The target is a macro domain-containing protein from Bacillota, and the sequence used here may be just one domain of it. The site to be bound spans helices, strands and loops, mixing nonpolar side chains with acidic and basic ones.

The target sequence is: MDIRFVKGNIFELQSDAILYFIENSLLEENSKKLVEKAGERILEPLTKISGIEKGECKIIPAFNLISDYVILANLPENLKDYNKNIFKNLIYNVFCEMKKFEIHSLNIDYSFLTEKYSSEFVNLINEVIDEKSLRISDFLVFMCKS

The starting design, a helical minibinder of 63 residues, is: SLQRLRDARELRRLAYMADTRAEYRDFDGARDALEQGIALAERVGDRRRERRFRAQYRRFKNQ

In silico complex, binder last:
């Protein structure tokens, strides 16, 4: 697996998929930027999906984005105690979706995650890679600094 | 060969892309992925994949 830190936002960098963070309700304020960037047709999957629990993810088409897919993910509130395991399971689920759909590049909003969790989250991602033997995976992850 | 592995990967990618787009009513995008899949399957001689893509294409033609 190749992890690269790059300047830019997740919507502007060419990749196979973007990782987009949502709450349980997909029609709340935090999905407005996704709709703006991808176009209104993305409301079809956003209204069809009944919800995504913390630690789960769902893949949808990216419509007008330059990427092919959006992976929607529901983050734990913090990285304390059991929430570390929830976050690691989420990251593993994202990598499993990438393997399933033949996705080989992913944009992650590094600036957002650093503000929410501090840079500690990077250590947890590396733990998942090691624990799940994903080092040899043909994945390119862009940590986007906006 | 490495090229055969890359071609097989791309055929799977195009198939998943078509299915995902159709699931969420992006039938234009699904047909575009299938057109690419047909062209690649023809080029590499994968007759089984080509038939599958063409069958999917026919199902989405009137959507």
């Amino acid at each position: 697996m190749d992890i690269r830190f790059v300047k830019g936002n997740i919507f502007e960098l060419q990749s196979d998929a973007i990782l987009y963070f949502i709450e349980n309700s997909l029609l709340e304020e935090n999905s407005k930027k996704l709709v703006e960037k991808a176009g209104e047709r993305i409301l079809e999957p956003l209204t069809k999906i009944s919800g995504i629990e913390k630690g789960e993810c769902k893949i949808i088409p990216a419509f007008n984005l330059i990427s092919d897919y959006v992976i929607l993910a529901n983050l734990p509130e913090n990285l304390k105690d059991y929430n570390k395991n929830i976050f690691k399971n989420l990251i593993y689920n994202v990598f499993c979706e990438m393997k399933k759909f033949e996705i080989h590049s992913l944009n992650i909003d590094y600036s957002f995650l650093t503000e929410k969790y501090s840079s500690e989250f990077v250590n947890l991602i590396n733990e998942v890679i090691d624990e799940k033997s994903l080092r040899i995976s043909d994945f390119l992850v862009f940590m986007c600094k906006s | 060969s490495l090229q055969r592995l890359r071609d097989a990967r791309e055929l799977r990618r195009l198939a998943y892309m078509a299915d995902t787009r159709a699931e969420y009513r992006d039938f234009d995008g699904a047909r575009d992925a299938l057109e690419q899949g047909i062209a690649l399957a023809e080029r590499v001689g994968d007759r089984r994949r080509e038939r599958r893509f063409r069958a999917q294409y026919r199902r989405f033609k009137n959507q």

Every structure and every effect on binding described here comes from computation, not from experiment.

The binder's first helix makes most of the starting contacts. Its Arg9, Arg12 and Arg13 form salt bridges with the target's Asp138, Glu102 and Asp68, respectively. Further along, Tyr16, Met17, Thr20, Arg21 and Tyr24 rest against a surface that includes the target's Phe101, Tyr69, Pro61, Ile60 and Pro45. In the loop that follows, binder Arg25 and Asp26 reach the target's Glu44 and Arg41. Each new design mutates the working design, meaning the best one so far, and is compared with it.

The first design changes arginine 12 to asparagine and tyrosine 24 to alanine, and the prediction is that binding weakens greatly. Arg12 had a salt bridge with the target's Glu102, while Tyr24 lay against the target's Pro45, Lys48, Ile60 and Pro61. The new binder has no reliable placement on the target. It has given up both a charge pair and a broad ring surface, and this design alone cannot say which matters more.

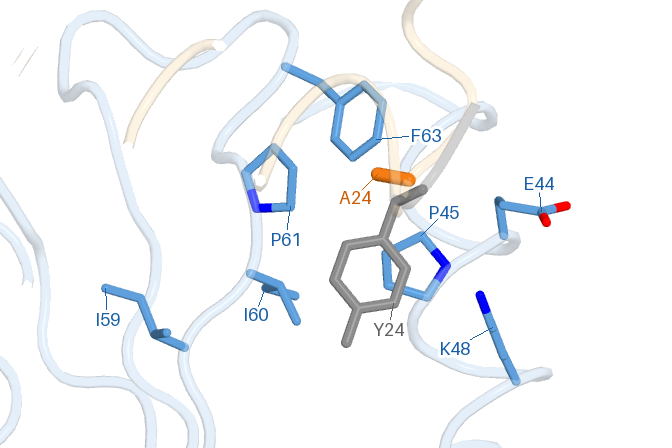
Tyrosine 24 to alanine, laid onto the earlier pose near the target's Pro45, Lys48, Ile60 and Pro61, with the old side chain gray, the new one orange and target residues blue. Only one of the repeated predictions is pictured each time, with dashes for its possible hydrogen bonds; the text follows the consensus of the predictions, so the two can differ.

With arginine 25 changed to tyrosine, the binder is expected to bind the target less readily. Arg25 rested against the target's Glu44, and the tyrosine touches both Glu44 and Lys48, while binder Arg9 loses its packing on the target's Glu102. A positive side chain may suit the acidic neighbor better than a ring does, even without a salt bridge. The starting design remains the working design.

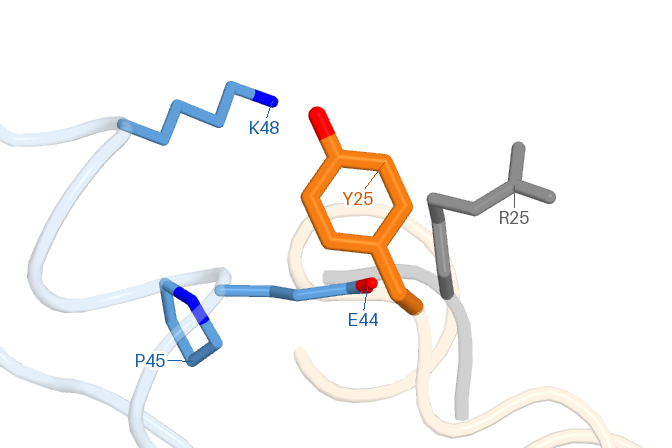
Arginine 25 to tyrosine, with the target's Glu44, Pro45 and Lys48.

Changing arginine 9 to tyrosine has the computed consequence of much weaker binding. Arg9 lay along the target's Glu102 and His104 and paired with Asp138, and without it no dependable pose emerges. Tyrosine is large but uncharged, so it probably cannot replace a long, flexible cation in this acidic region.

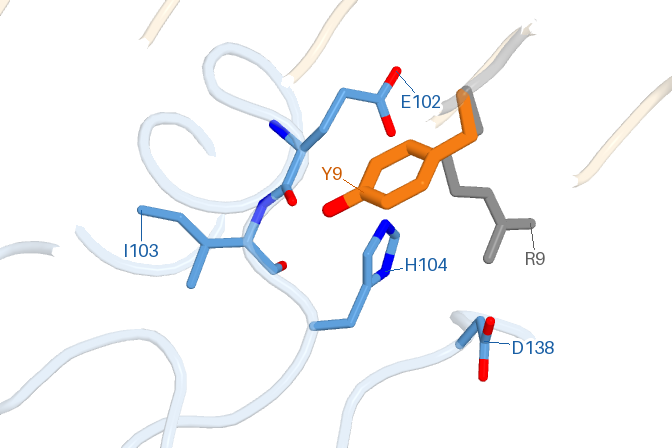
Arginine 9 to tyrosine, laid onto the earlier pose beside the target's Glu102, His104 and Asp138.

Mutating tyrosine 24 to threonine sharply weakens predicted binding to the target. The binder again fails to settle into a clear position, this time from a single mutation. Threonine keeps a hydroxyl, but its short, branched side chain is unlikely to cover the surface that the ring covered, from the target's Pro45 and Lys48 to Ile60 and Pro61.

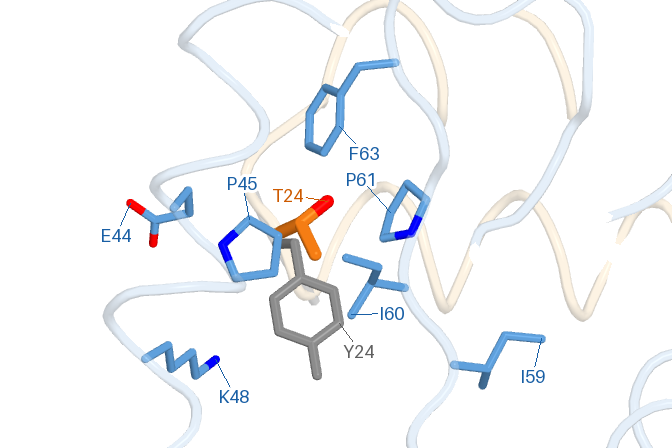
Tyrosine 24 to threonine, laid onto the earlier pose among the target's Pro45, Lys48, Ile60 and Pro61.

The likely effect of arginine 12 to serine is that predicted binding gets neither stronger nor weaker. Serine makes no lasting contact with the target, but binder Arg9 takes over the salt bridge with the target's Glu102, which may compensate. Arg9 also loses its packing on the target's His104, and binder Tyr16 its packing on Glu102. The mutation is not kept, but it suggests that the loss of Tyr24 was the main problem in the first design.

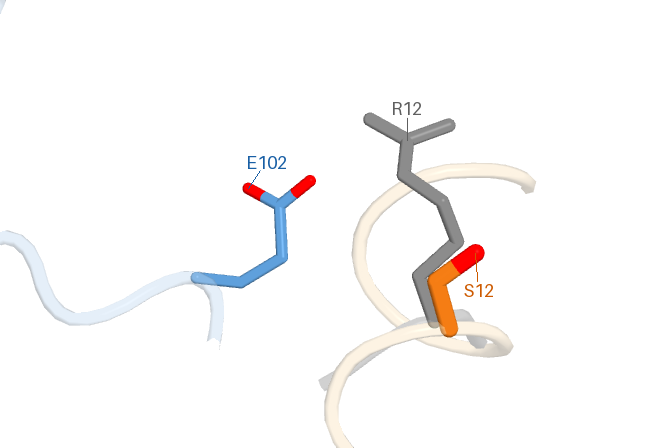
Arginine 12 to serine, with the target's Glu102.

For arginine 13 to tyrosine together with tyrosine 16 to phenylalanine, the calculation flags a large drop in affinity. Arg13 had paired with the target's Asp68 and touched Glu102, and Tyr16 had rested on the target's Lys100, Phe101 and Glu102. The binder now adopts a different pose. Tyr13 meets the target's Pro61 and Phe63, hydrogen bonding to the Phe63 backbone, while Phe16 lies against Ile59, Ile60, Pro61, Tyr69 and Phe101. These contacts look attractive, but they belong to a less favored arrangement, and neither mutation can be blamed separately.

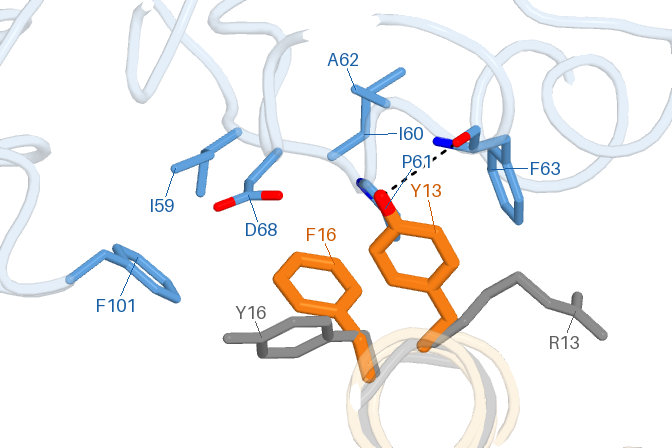
Arginine 13 to tyrosine and tyrosine 16 to phenylalanine, with the old binder laid onto the new pose near the target's Ile59, Ile60, Pro61, Phe63, Asp68 and Phe101.

For tyrosine 24 to phenylalanine, the expectation is that binding weakens. Phenylalanine touches the same target residues as tyrosine, namely Pro45, Lys48, Ile60 and Pro61, so the contacts do not explain the loss. The ring seems sufficient to hold the pose, which threonine could not do, while the hydroxyl apparently adds something further.

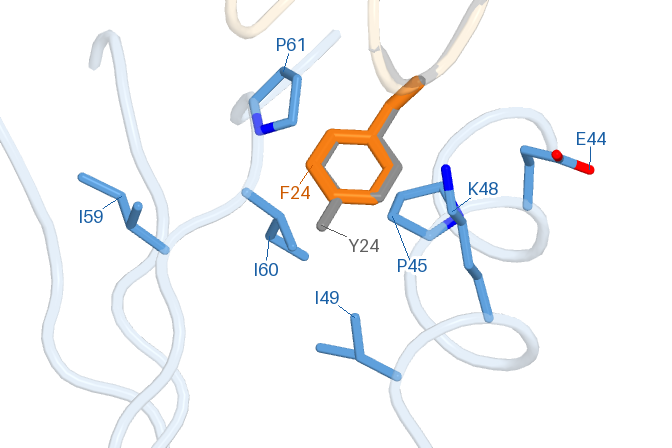
Tyrosine 24 to phenylalanine, with the target's Pro45, Lys48, Ile60 and Pro61.

With tyrosine 24 changed to histidine and arginine 25 to lysine, the modelled binder binds far less readily. No trustworthy pose remains to replace Tyr24's packing around the target's Pro45 and Ile60 or Arg25's contact with Glu44. Histidine is smaller and more polar than tyrosine, and the earlier results at position 24 make it the natural suspect, though lysine is not tested alone. The working design is still the starting one.

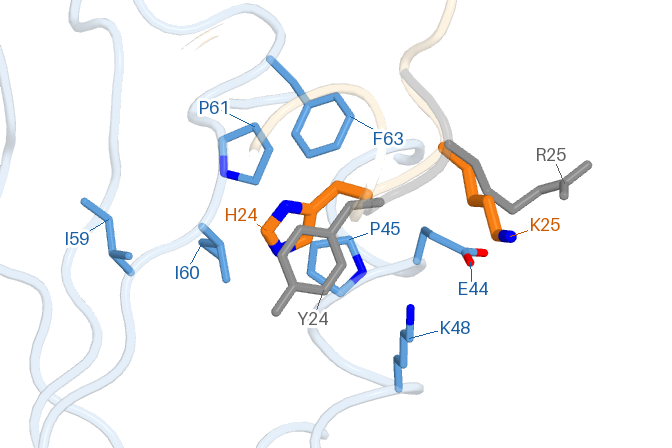
Tyrosine 24 to histidine and arginine 25 to lysine, laid onto the earlier pose near the target's Glu44, Pro45, Lys48, Ile60 and Pro61.

Changing aspartate 26 to tyrosine has the computed consequence of stronger binding. Asp26 formed a salt bridge with the target's Arg41 and touched Phe63. The tyrosine packs against Arg41, Pro61 and Phe63, and binder Asp28 picks up the salt bridge with Arg41. Aromatic rings sit well against proline, phenylalanine and the flat end of arginine, so the gain plausibly comes from adding packing while a neighbor preserves the charge pair. This becomes the working design.

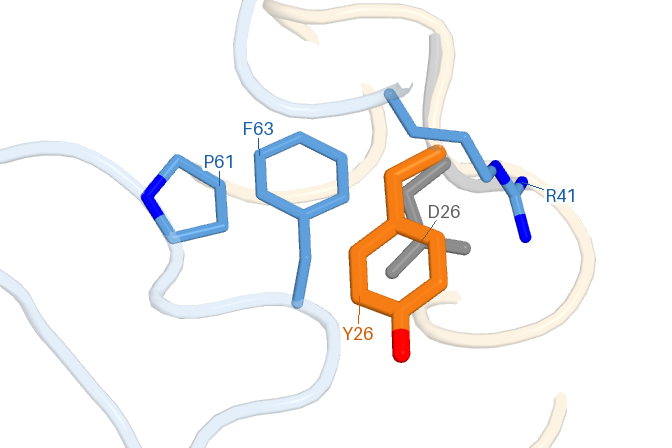
Aspartate 26 to tyrosine, with the target's Arg41, Pro61 and Phe63.

Mutating arginine 13 to asparagine greatly weakens predicted binding to the target. Arg13 had reached both the target's Asp68 and its Glu102, and the variant cannot be placed with any certainty. Asparagine is polar but short and neutral, which suggests that this position needs reach, positive charge or both. The working design keeps Arg13.

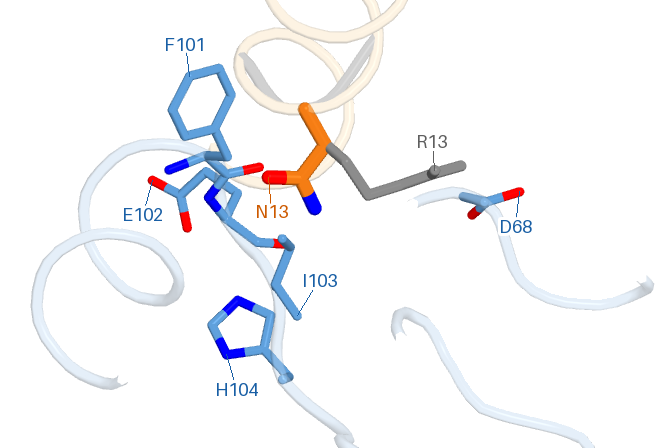
Arginine 13 to asparagine, laid onto the earlier pose near the target's Asp68 and Glu102.

The likely effect of phenylalanine 27 to valine is that computed binding stays about where it was. Phe27, in the binder's second helix, only grazed the target's Arg41, and valine has no consistent contact. A salt bridge appears between binder Arg21 and the target's Asp68 without improving the overall result. There seems to be little at stake for the interface here, and the mutation is left behind.

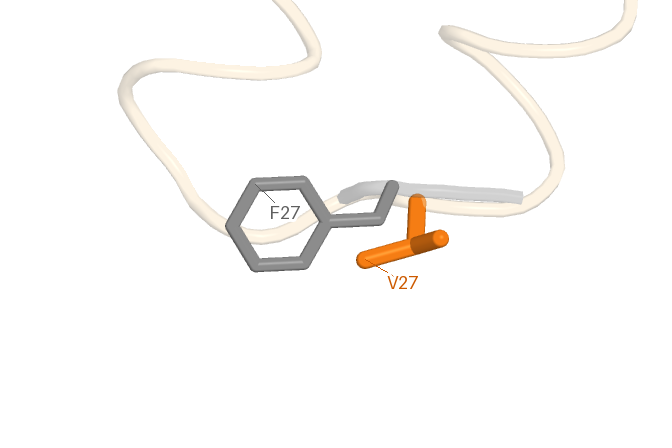
Phenylalanine 27 to valine, with no target residue close enough to be drawn.

For arginine 12 to glutamate, predicted affinity comes out essentially flat. The salt bridge with the target's Glu102 disappears, the glutamate makes no steady contact, and binder Arg9 loses its packing on the target's His104. Since both serine and a reversed charge are tolerated, the Arg12 salt bridge appears dispensable. The working design is unchanged.

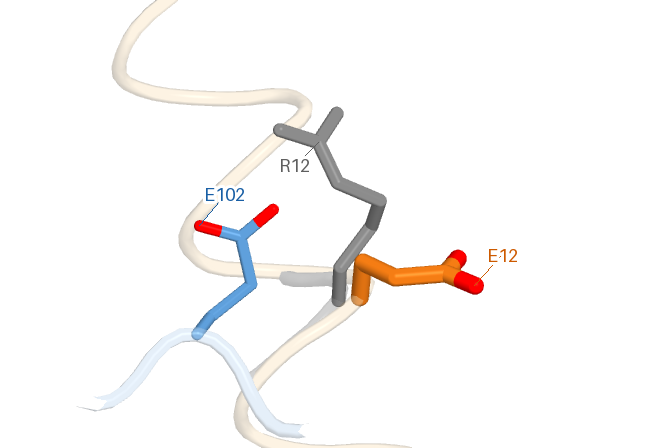
Arginine 12 to glutamate, with the target's Glu102.

Next come arginine 13 to tyrosine and arginine 21 to methionine, and the prediction is that binding weakens greatly. Arg13 had paired with the target's Asp68, Arg21 had lain against Pro61, and the variant finds no convincing pose. Methionine's share is unknown, but every design that replaces Arg13 has fared much worse, consistent with a need for that arginine between the target's acidic side chains.

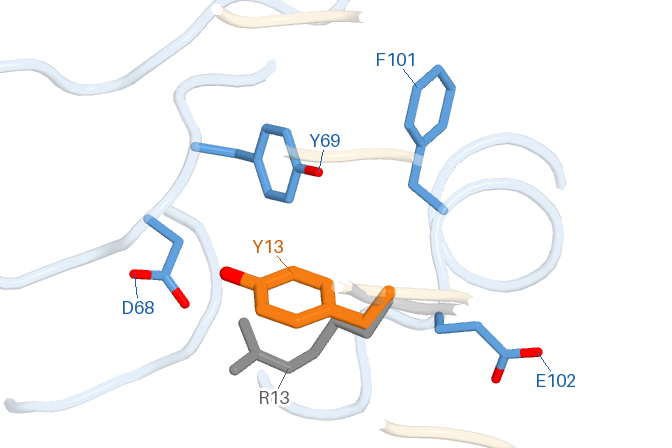
Arginine 13 to tyrosine, laid onto the earlier pose near the target's Asp68, Tyr69, Phe101 and Glu102.

With methionine 17 changed to leucine and glutamate 23 to lysine, the binder is expected to bind the target more readily. Leucine keeps methionine's packing on the target's Asp68 and Tyr69, along with the backbone hydrogen bond to Tyr69. Glu23 had no steady contact in the working design, whereas Lys23 makes a backbone hydrogen bond to the target's Lys48, as Glu23 did at the start. Elsewhere, binder Arg21 gains a salt bridge with the target's Asp68, and binder Tyr26 loses contact with Pro61.

Leucine is less flexible than methionine and favors helices, so it may offer the same packing at a lower cost in ordering. Lysine's possible role is less obvious, because a backbone bond needs no particular side chain. Neither mutation can take the credit alone, and both enter the working design.

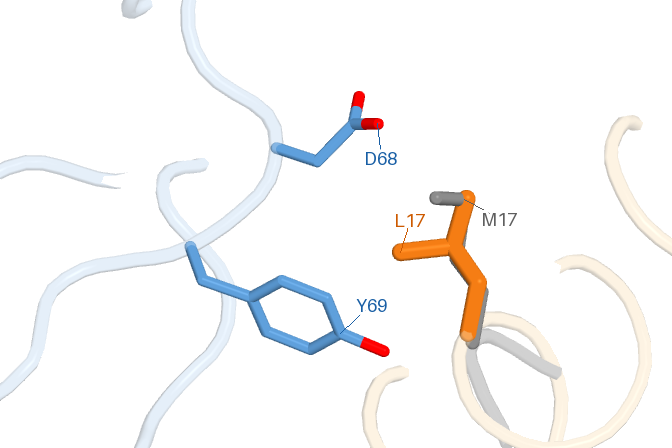
Methionine 17 to leucine, with the target's Asp68 and Tyr69.

Changing alanine 55 to serine has the computed consequence of roughly preserved binding. The position lies in the binder's third helix, and neither residue engages the target, so the added hydroxyl presumably has no partner there. Alanine stays.

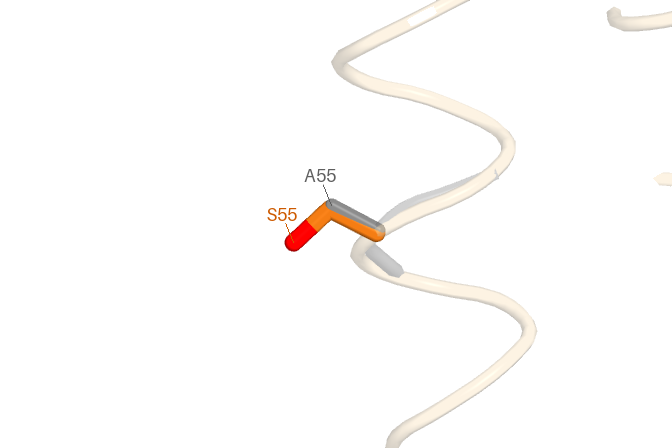
Alanine 55 to serine, with no target residue near enough to be drawn.

Mutating leucine 5 to alanine leaves predicted binding to the target about the same. Neither side chain makes steady contact from this spot early in the first helix. Binder Tyr16 loses its packing on the target's Glu102, apparently at little cost. The mutation is not carried forward.

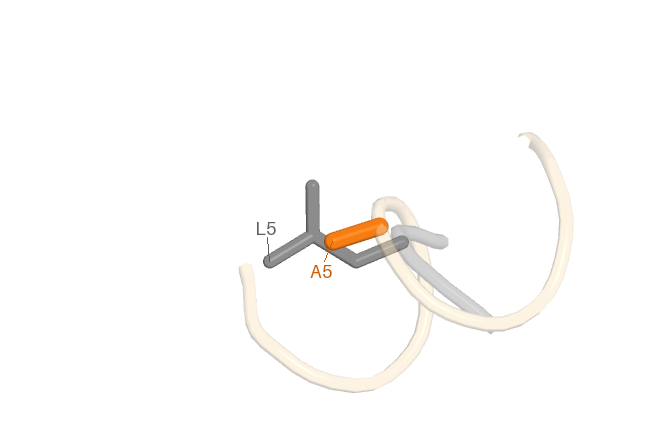
Leucine 5 to alanine, with no target residue within drawing range.

The likely effect of arginine 52 to glutamine is that modelled binding hardly moves. This is another third-helix position with no lasting target contact before or after. Losing a positive charge seems harmless when it has no partner across the interface, and the working design stays as it is.

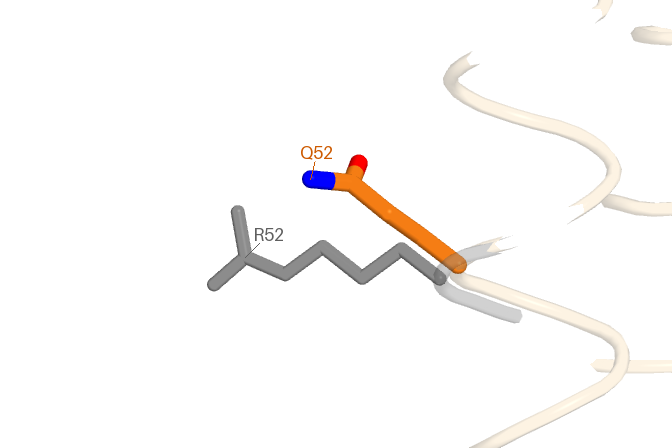
Arginine 52 to glutamine, with no target residue close enough to be shown.

For arginine 12 to glutamate together with leucine 17 to lysine, the calculation flags lower affinity. Glu12 now sits against the target's Glu102, putting like charges together where there was a salt bridge. Lys17 retains leucine's contacts with the target's Asp68 and Tyr69 and adds a salt bridge with Asp68. Binder Arg13 gains a hydrogen bond to the backbone of the target's Glu102, while Arg9 loses its packing on His104.

Glutamate 12 was tolerated alone in an earlier working design, but there it made no steady contact with the target's Glu102. Repulsion may therefore matter here, or lysine may be a poorer partner than leucine for the target's Tyr69. The two cannot be separated, and neither mutation is kept.

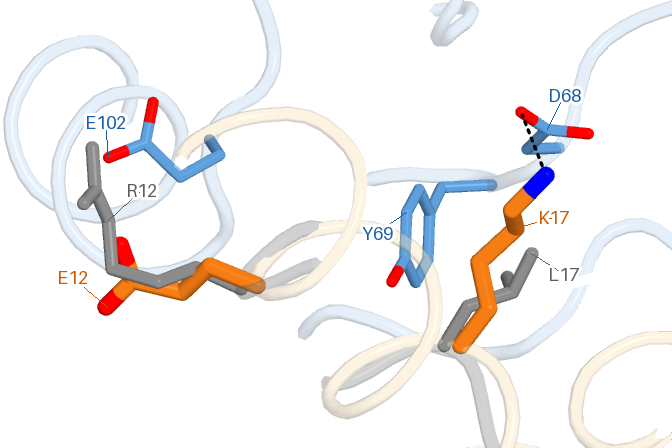
Arginine 12 to glutamate and leucine 17 to lysine, with the target's Asp68, Tyr69 and Glu102.

The best design overall carries aspartate 26 to tyrosine, methionine 17 to leucine and glutamate 23 to lysine. It is predicted to bind far better than the starting design, with a confidently modelled interface.

Its sequence is: SLQRLRDARELRRLAYLADTRAKYRYFDGARDALEQGIALAERVGDRRRERRFRAQYRRFKNQ

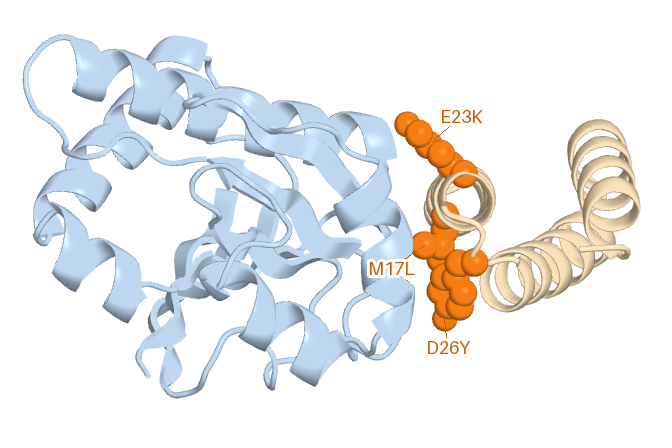
The final complex, with the target pale blue, the binder pale orange and the side chains that differ from the start shown as orange spheres.

The predictions favor a binder that brings positive charge to the target's acidic loops and aromatic rings to its proline-containing surface. Arginine is preferred at binder position 9, facing the target's Glu102, His104 and Asp138, and at position 13, facing Asp68 and Glu102. Position 24 does best with tyrosine against the target's Pro45, Lys48, Ile60 and Pro61, and even phenylalanine falls short. Tyrosine is also favored at position 26, against the target's Arg41 and Phe63, with binder Asp28 supplying the charge partner for Arg41.

Leucine 17, beside the target's Tyr69, and lysine 23 are favored as a pair, and arginine does better than tyrosine at position 25. Binder Tyr16, Thr20 and Arg21 complete the interface, though none is tested alone. Positions 5, 12, 27, 52 and 55 tolerate the single mutations tried. The predictions argue against shrinking the side chain at 24, replacing arginine 9 or 13 with a neutral residue, and combining glutamate 12 with lysine 17. They also caution against judging a mutation by its new contacts alone, since an added ring contact or salt bridge can accompany weaker computed binding.